Designing a minibinder against a bacterial nucleotidyltransferase domain-containing protein

The target is a nucleotidyltransferase domain-containing protein from bacteria.

Target sequence: MAVKSKIKKIIKYFISRLKENGIDVTDIILFGSHIKGNPAKDSDIDLIIVSKSFRGKNIFERAELVGDAEAITIKKYKVPFDIIMKTPEEYKSGKSMIVEYAMENGISLEGKVAF

Starting binder sequence: NEEEEEESEEEAEEILREAKRALYYAYISPDEDDVEKAIKKALKDIIEKAEKMKNGKDARKILAILMYYAEILLSN

Every structure and every effect on binding described here is a computational prediction, not a measurement.

Round 1. What happens when S29N lengthens a polar side chain in the loop after the binder's first helix? Result: The substitution is predicted to be helpful, and it enters the working design. Neither serine nor asparagine makes steady contact with the target, so the contacts do not explain the gain. An effect on the loop's own shape is one possibility.

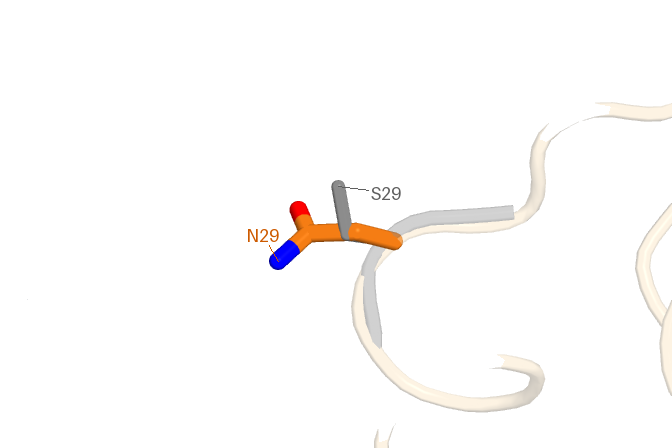
S29N is shown with the old side chain in gray and the new one in orange, and no target residue, blue in these close-ups, is near enough to be drawn. Dashes in these pictures mark polar contacts in a single prediction; the discussion ignores those that don't recur across predictions.

Round 2. How does I62F, which places an aromatic ring on the binder's third helix, affect the working design? Result: It is predicted to be very damaging and is dropped. Both side chains pack against target F60, but with phenylalanine, binder Y68 leaves target G67 and binder E13 picks up target I84 and the backbone of M85. Changes this widespread suggest that the larger ring alters how the binder sits.

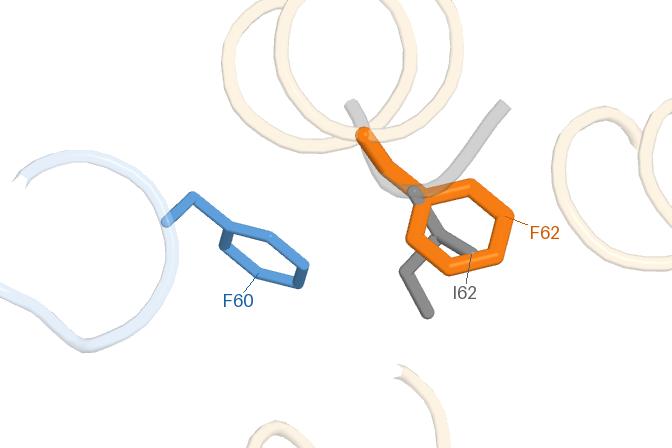
I62F is shown with target F60.

Round 3. What follows from I65V, which removes a carbon from a side chain one turn farther along that helix? Result: The substitution is predicted to be harmless, but without a gain it is not kept. Isoleucine touches target F60 and A63, while valine reaches only F60. Binder I72 also loses touch with target I72. A smaller branched hydrophobe seems sufficient here, perhaps because it still covers F60.

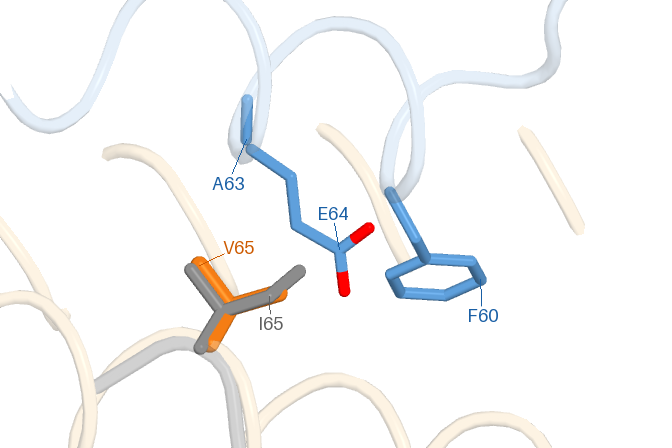
I65V is shown with target F60, A63 and E64.

Round 4. What does E9G do by removing a side chain early in the binder's first helix? Result: The predicted effect is neutral, and the working design keeps E9. The glutamate rests against target I59, whereas glycine has no lasting contact. This packing appears to contribute little.

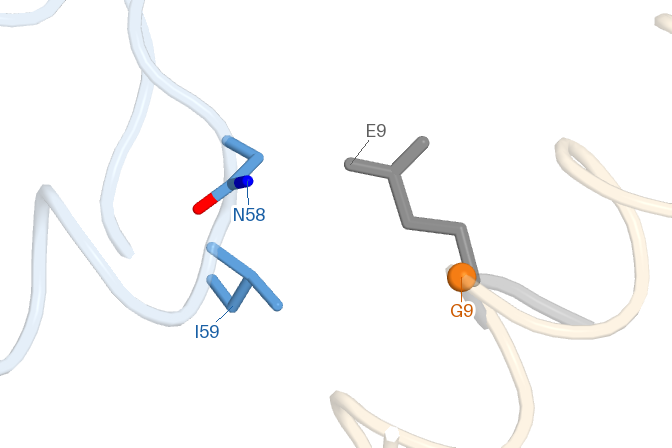
E9G is shown with target N58 and I59.

Round 5. How does the design respond to L73S, a small polar residue near the end of the third helix? Result: The variant underperforms badly in silico and is discarded. Leucine lies against target A71, I74 and K75, while serine only grazes K75. Binder Y68 and I72 also lose packing, against target G67 and I72 respectively. The likely cost is the loss of nonpolar cover over this part of the target helix.

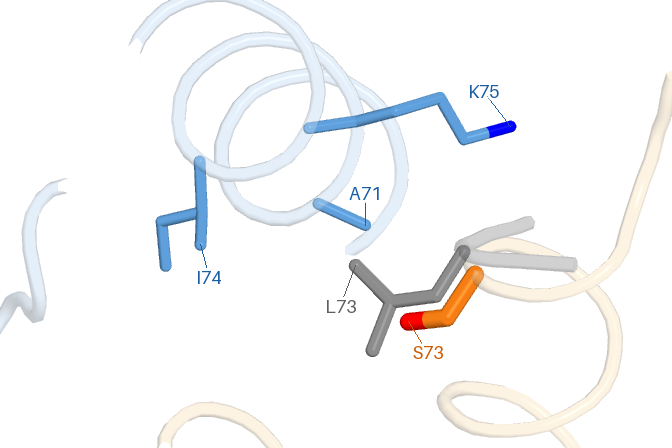
L73S is shown with target A71, I74 and K75.

Round 6. What comes of Y68R, which exchanges a ring on the third helix for a positive charge? Result: It is predicted to be harmful, so Y68 stays. Tyrosine packs on target G67, and arginine instead forms a salt bridge with target D68. Binder Y24 also moves from target E70 toward K78. Glycine leaves an open patch on a helix where a flat ring can lie, and the new charge pair apparently does not make up for that fit.

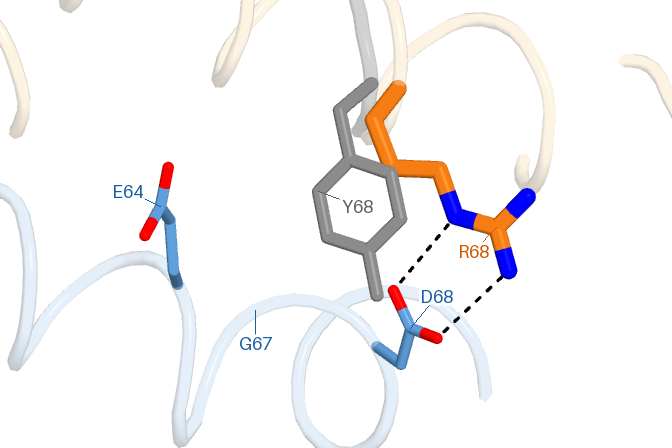
Y68R is shown with target E64, G67 and D68.

Round 7. Where does L73Y lead, with a large aromatic side chain in place of the binder's leucine? Result: The predicted effect is negative, though less so than with serine, and L73 is retained. Tyrosine still packs on target A71 and I74 but loses K75, and binder Y24 shifts from target E70 to V79 and P80. The ring probably supplies some of the needed nonpolar surface in a less suitable shape.

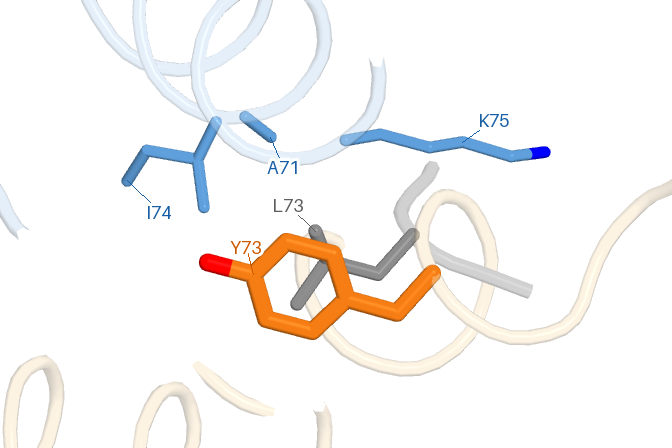
L73Y is shown with target A71, I74 and K75.

Round 8. What is the effect of I72Q, which makes the neighboring binder position polar? Result: This variant underperforms in silico and is set aside. Isoleucine packs against target D68, A71 and I72. Glutamine gives up that packing and keeps only the backbone hydrogen bond to target K75. Binder Y68 gains a hydrogen bond to target D68, but this does not seem to replace the hydrophobic contact.

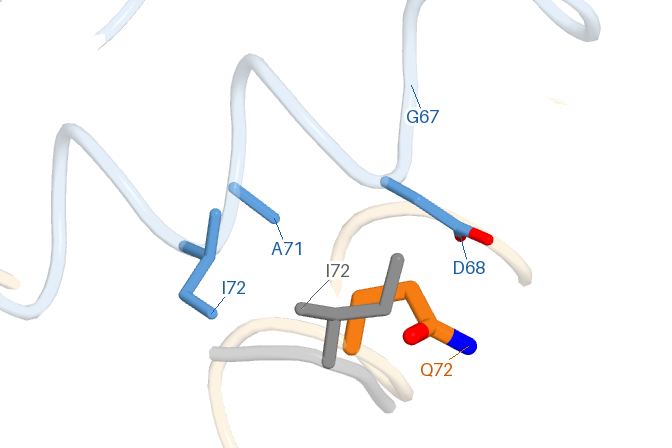
I72Q is shown with target G67, D68, A71 and I72.

Round 9. What happens when Y24E puts an acid in place of a ring on the first helix? Result: The substitution is predicted to be tolerated, though it brings no gain and is not adopted. Tyrosine packs on target E70 and I74 and hydrogen bonds to E70. Glutamate keeps the I74 contact and bonds to the backbone of target F81, but it sits near the like charge of E70, and binder Y69 loses its hydrogen bonds to target A63 and E70. The new backbone bond and an added salt bridge from binder R21 to target D82 may offset these costs.

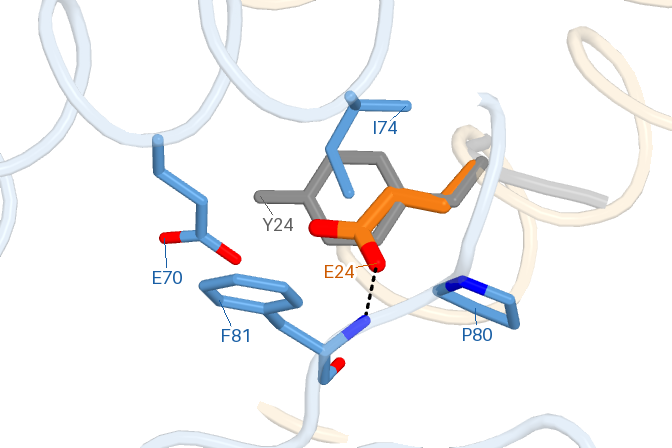
Y24E is shown with target E70, I74, P80 and F81.

Round 10. How does L73Q fare, with a polar side chain closer to leucine in size? Result: It is predicted to be strongly harmful, and the working design is unchanged. Like serine, glutamine loses target A71 and I74 and only brushes K75, while packing by binder Y68, Y69 and I72 also thins. Together, the substitutions at position 73 suggest that nonpolar character matters most, with shape deciding between leucine and tyrosine.

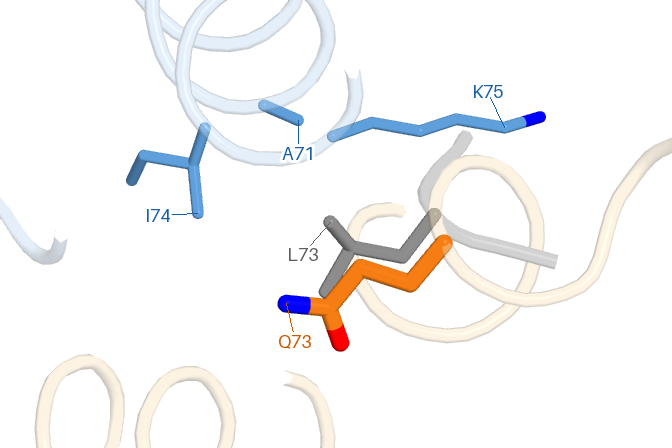
L73Q is shown with target A71, I74 and K75.

Round 11. What does the first helix gain or lose with E13V, a change from acidic to hydrophobic? Result: The predicted effect is strongly negative, so E13 remains. Valine packs on target I59 just as glutamate does, so the local contact does not account for the drop. Farther along, binder R17 and R21 lose packing on target I84 and D82, and binder Y24 loses its bond to target E70. Valine favors helices less than glutamate does and may disturb how this one lies on the target.

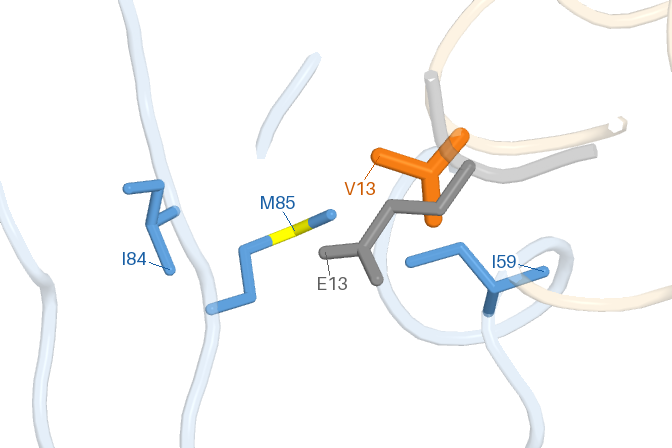
E13V is shown with target I59, I84 and M85.

Round 12. What about Y68H, which gives the binder a smaller, more polar ring? Result: It is predicted to be damaging and is not carried forward. Histidine hydrogen bonds to target D68 but gives up tyrosine's packing on G67, and binder R17, R21 and Y24 lose some of their contacts. As with arginine, a polar link to D68 appears to be a poor trade for the broader tyrosine ring.

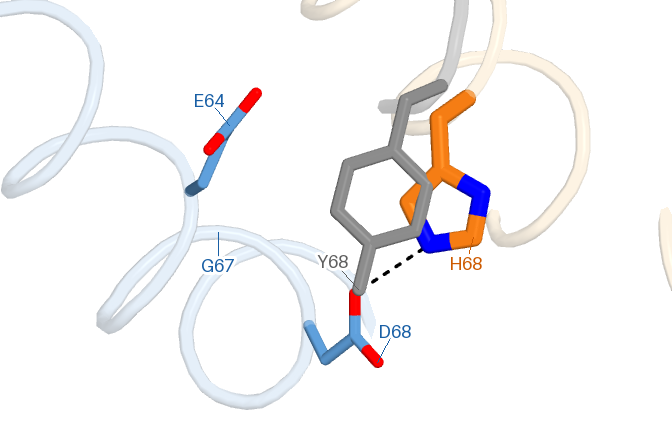
Y68H is shown with target E64, G67 and D68.

Round 13. How does S75D, a negative charge in the binder's terminal loop, change things? Result: The substitution is predicted to be harmless, and the working design keeps serine. Serine hydrogen bonds to target K75 through both its backbone and its side chain. Aspartate retains only the backbone bond and forms no salt bridge with the lysine. The side chain here seems to matter little.

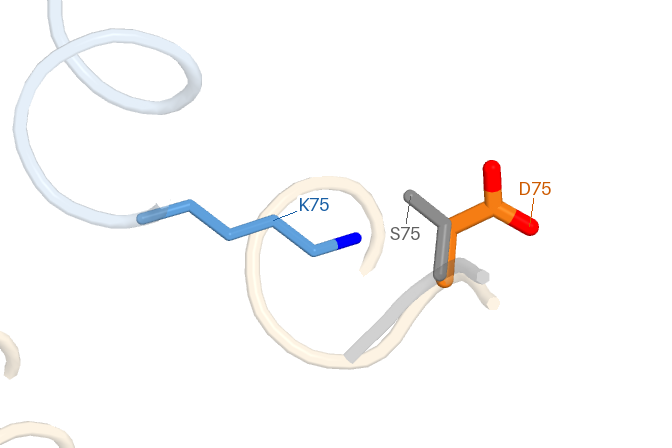
S75D is shown with target K75.

Round 14. What follows when I28Y places a larger side chain at the end of the first helix? Result: The variant underperforms by a wide margin in silico and is dropped. Isoleucine nestles against target I74, K78, V79 and P80. Tyrosine keeps the loop residues but loses I74. A compact branched side chain probably fits this corner between helix and loop better than a long, flat ring.

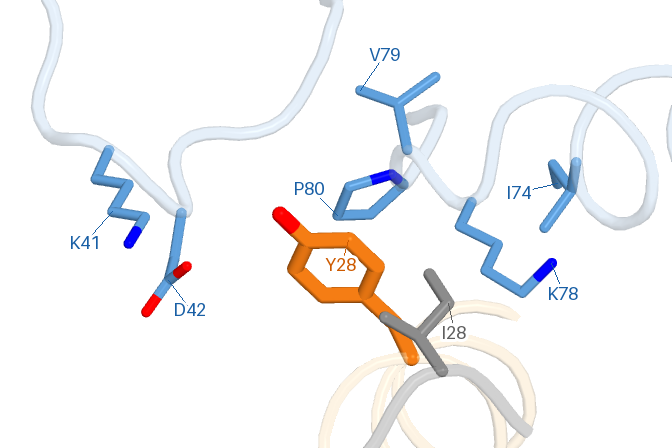
I28Y is shown with target K41, D42, I74, K78, V79 and P80.

Round 15. What does A12K do by adding a long, positively charged side chain to the first helix? Result: It is predicted to be advantageous and joins S29N in the working design. Both alanine and lysine pack on target F60, and the only change elsewhere is that binder I72 loses its backbone bond to target K75. Lysine's long carbon chain may cover the ring more fully, although the contacts alone do not establish why it helps.

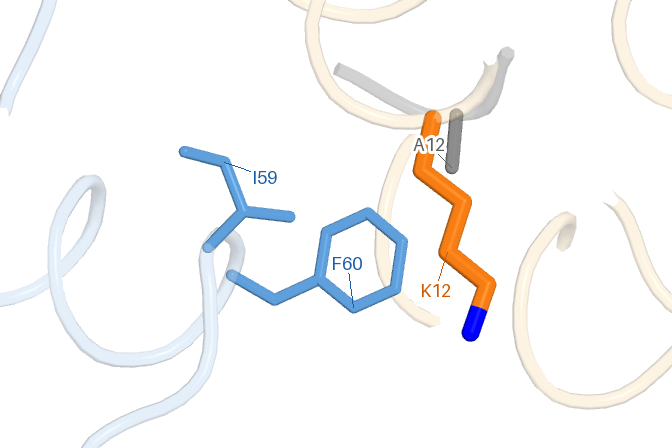
A12K is shown with target I59 and F60.

Round 16. How does Y69R, an arginine for a tyrosine on the third helix, compare with the updated working design? Result: It is predicted to be tolerated, with no advantage, so Y69 stays. Tyrosine packs on target G67 and E70 and hydrogen bonds to E70 and the backbone of A63. Arginine loses the packing but keeps the A63 bond and forms a salt bridge with E70. Preserving both polar partners may be why arginine is accepted here, unlike at binder position 68.

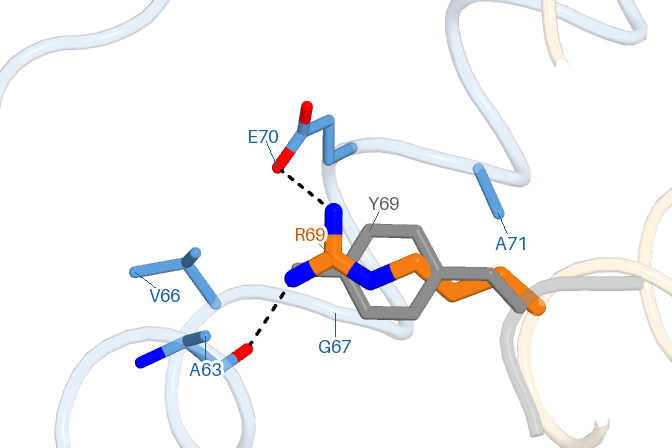
Y69R is shown with target A63, V66, G67, E70 and A71.

Round 17. What is the outcome of Y27W, which enlarges an aromatic side chain late in the first helix? Result: It is predicted to be severely damaging and is discarded. Tryptophan packs on target K75 and K78, as tyrosine does. However, binder Y24 leaves target E70, binder R21 loses packing on target D82, and binder E9 and E13 gain backbone bonds to target I59 and M85. The extra bulk may shift the whole helix, since contacts change at both ends.

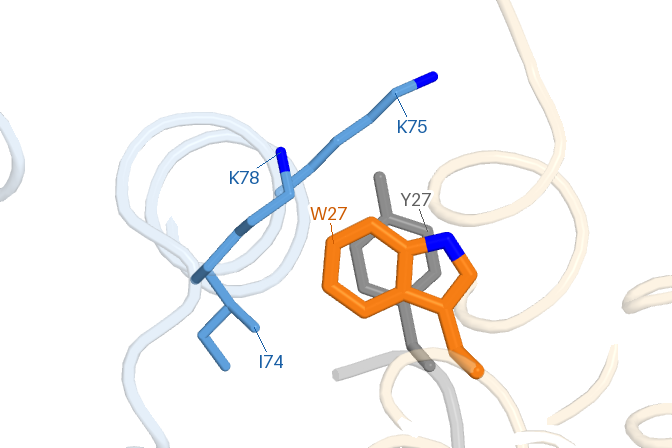
Y27W is shown with target I74, K75 and K78.

The best design overall carries S29N and A12K. It outperforms the starting design in silico, and its interface is predicted with confidence.

Final binder sequence: NEEEEEESEEEKEEILREAKRALYYAYINPDEDDVEKAIKKALKDIIEKAEKMKNGKDARKILAILMYYAEILLSN

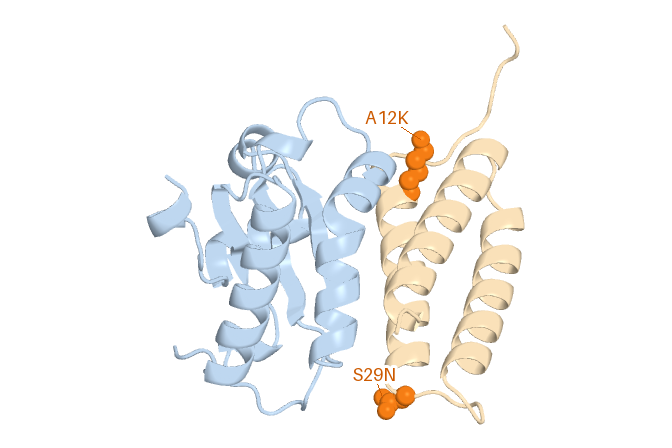
The whole final complex is shown with the target in pale blue, the binder in pale orange and the side chains that differ from the start as orange spheres.

What does this target want from a binder? The predictions favor closely fitted nonpolar side chains along its helical face. Binder L73 and I72 cover the patch around target A71, I72 and I74, while binder I28 fills the corner between target I74 and the K78 to P80 loop. Around target F60, they favor isoleucine at binder position 62, isoleucine or valine at 65 and lysine at 12. Tyrosine is preferred at binder positions 27 and 68, as are glutamate at 13 and asparagine at 29, though the reasons for those last two are uncertain.

The target's acidic residues are met by binder R17 at D82, K20 at E70, R21 at D44 and D82, and Y25 at D44, although none of these binder positions is varied here. Binder position 69 accepts tyrosine or arginine, both of which reach target E70 and the A63 backbone, and positions 9, 24 and 75 also show some freedom. The predictions argue against larger rings at binder positions 27, 28, 62 and 73, polar side chains at 72 and 73, valine at 13, and exchanging Y68 for arginine or histidine to gain a polar contact.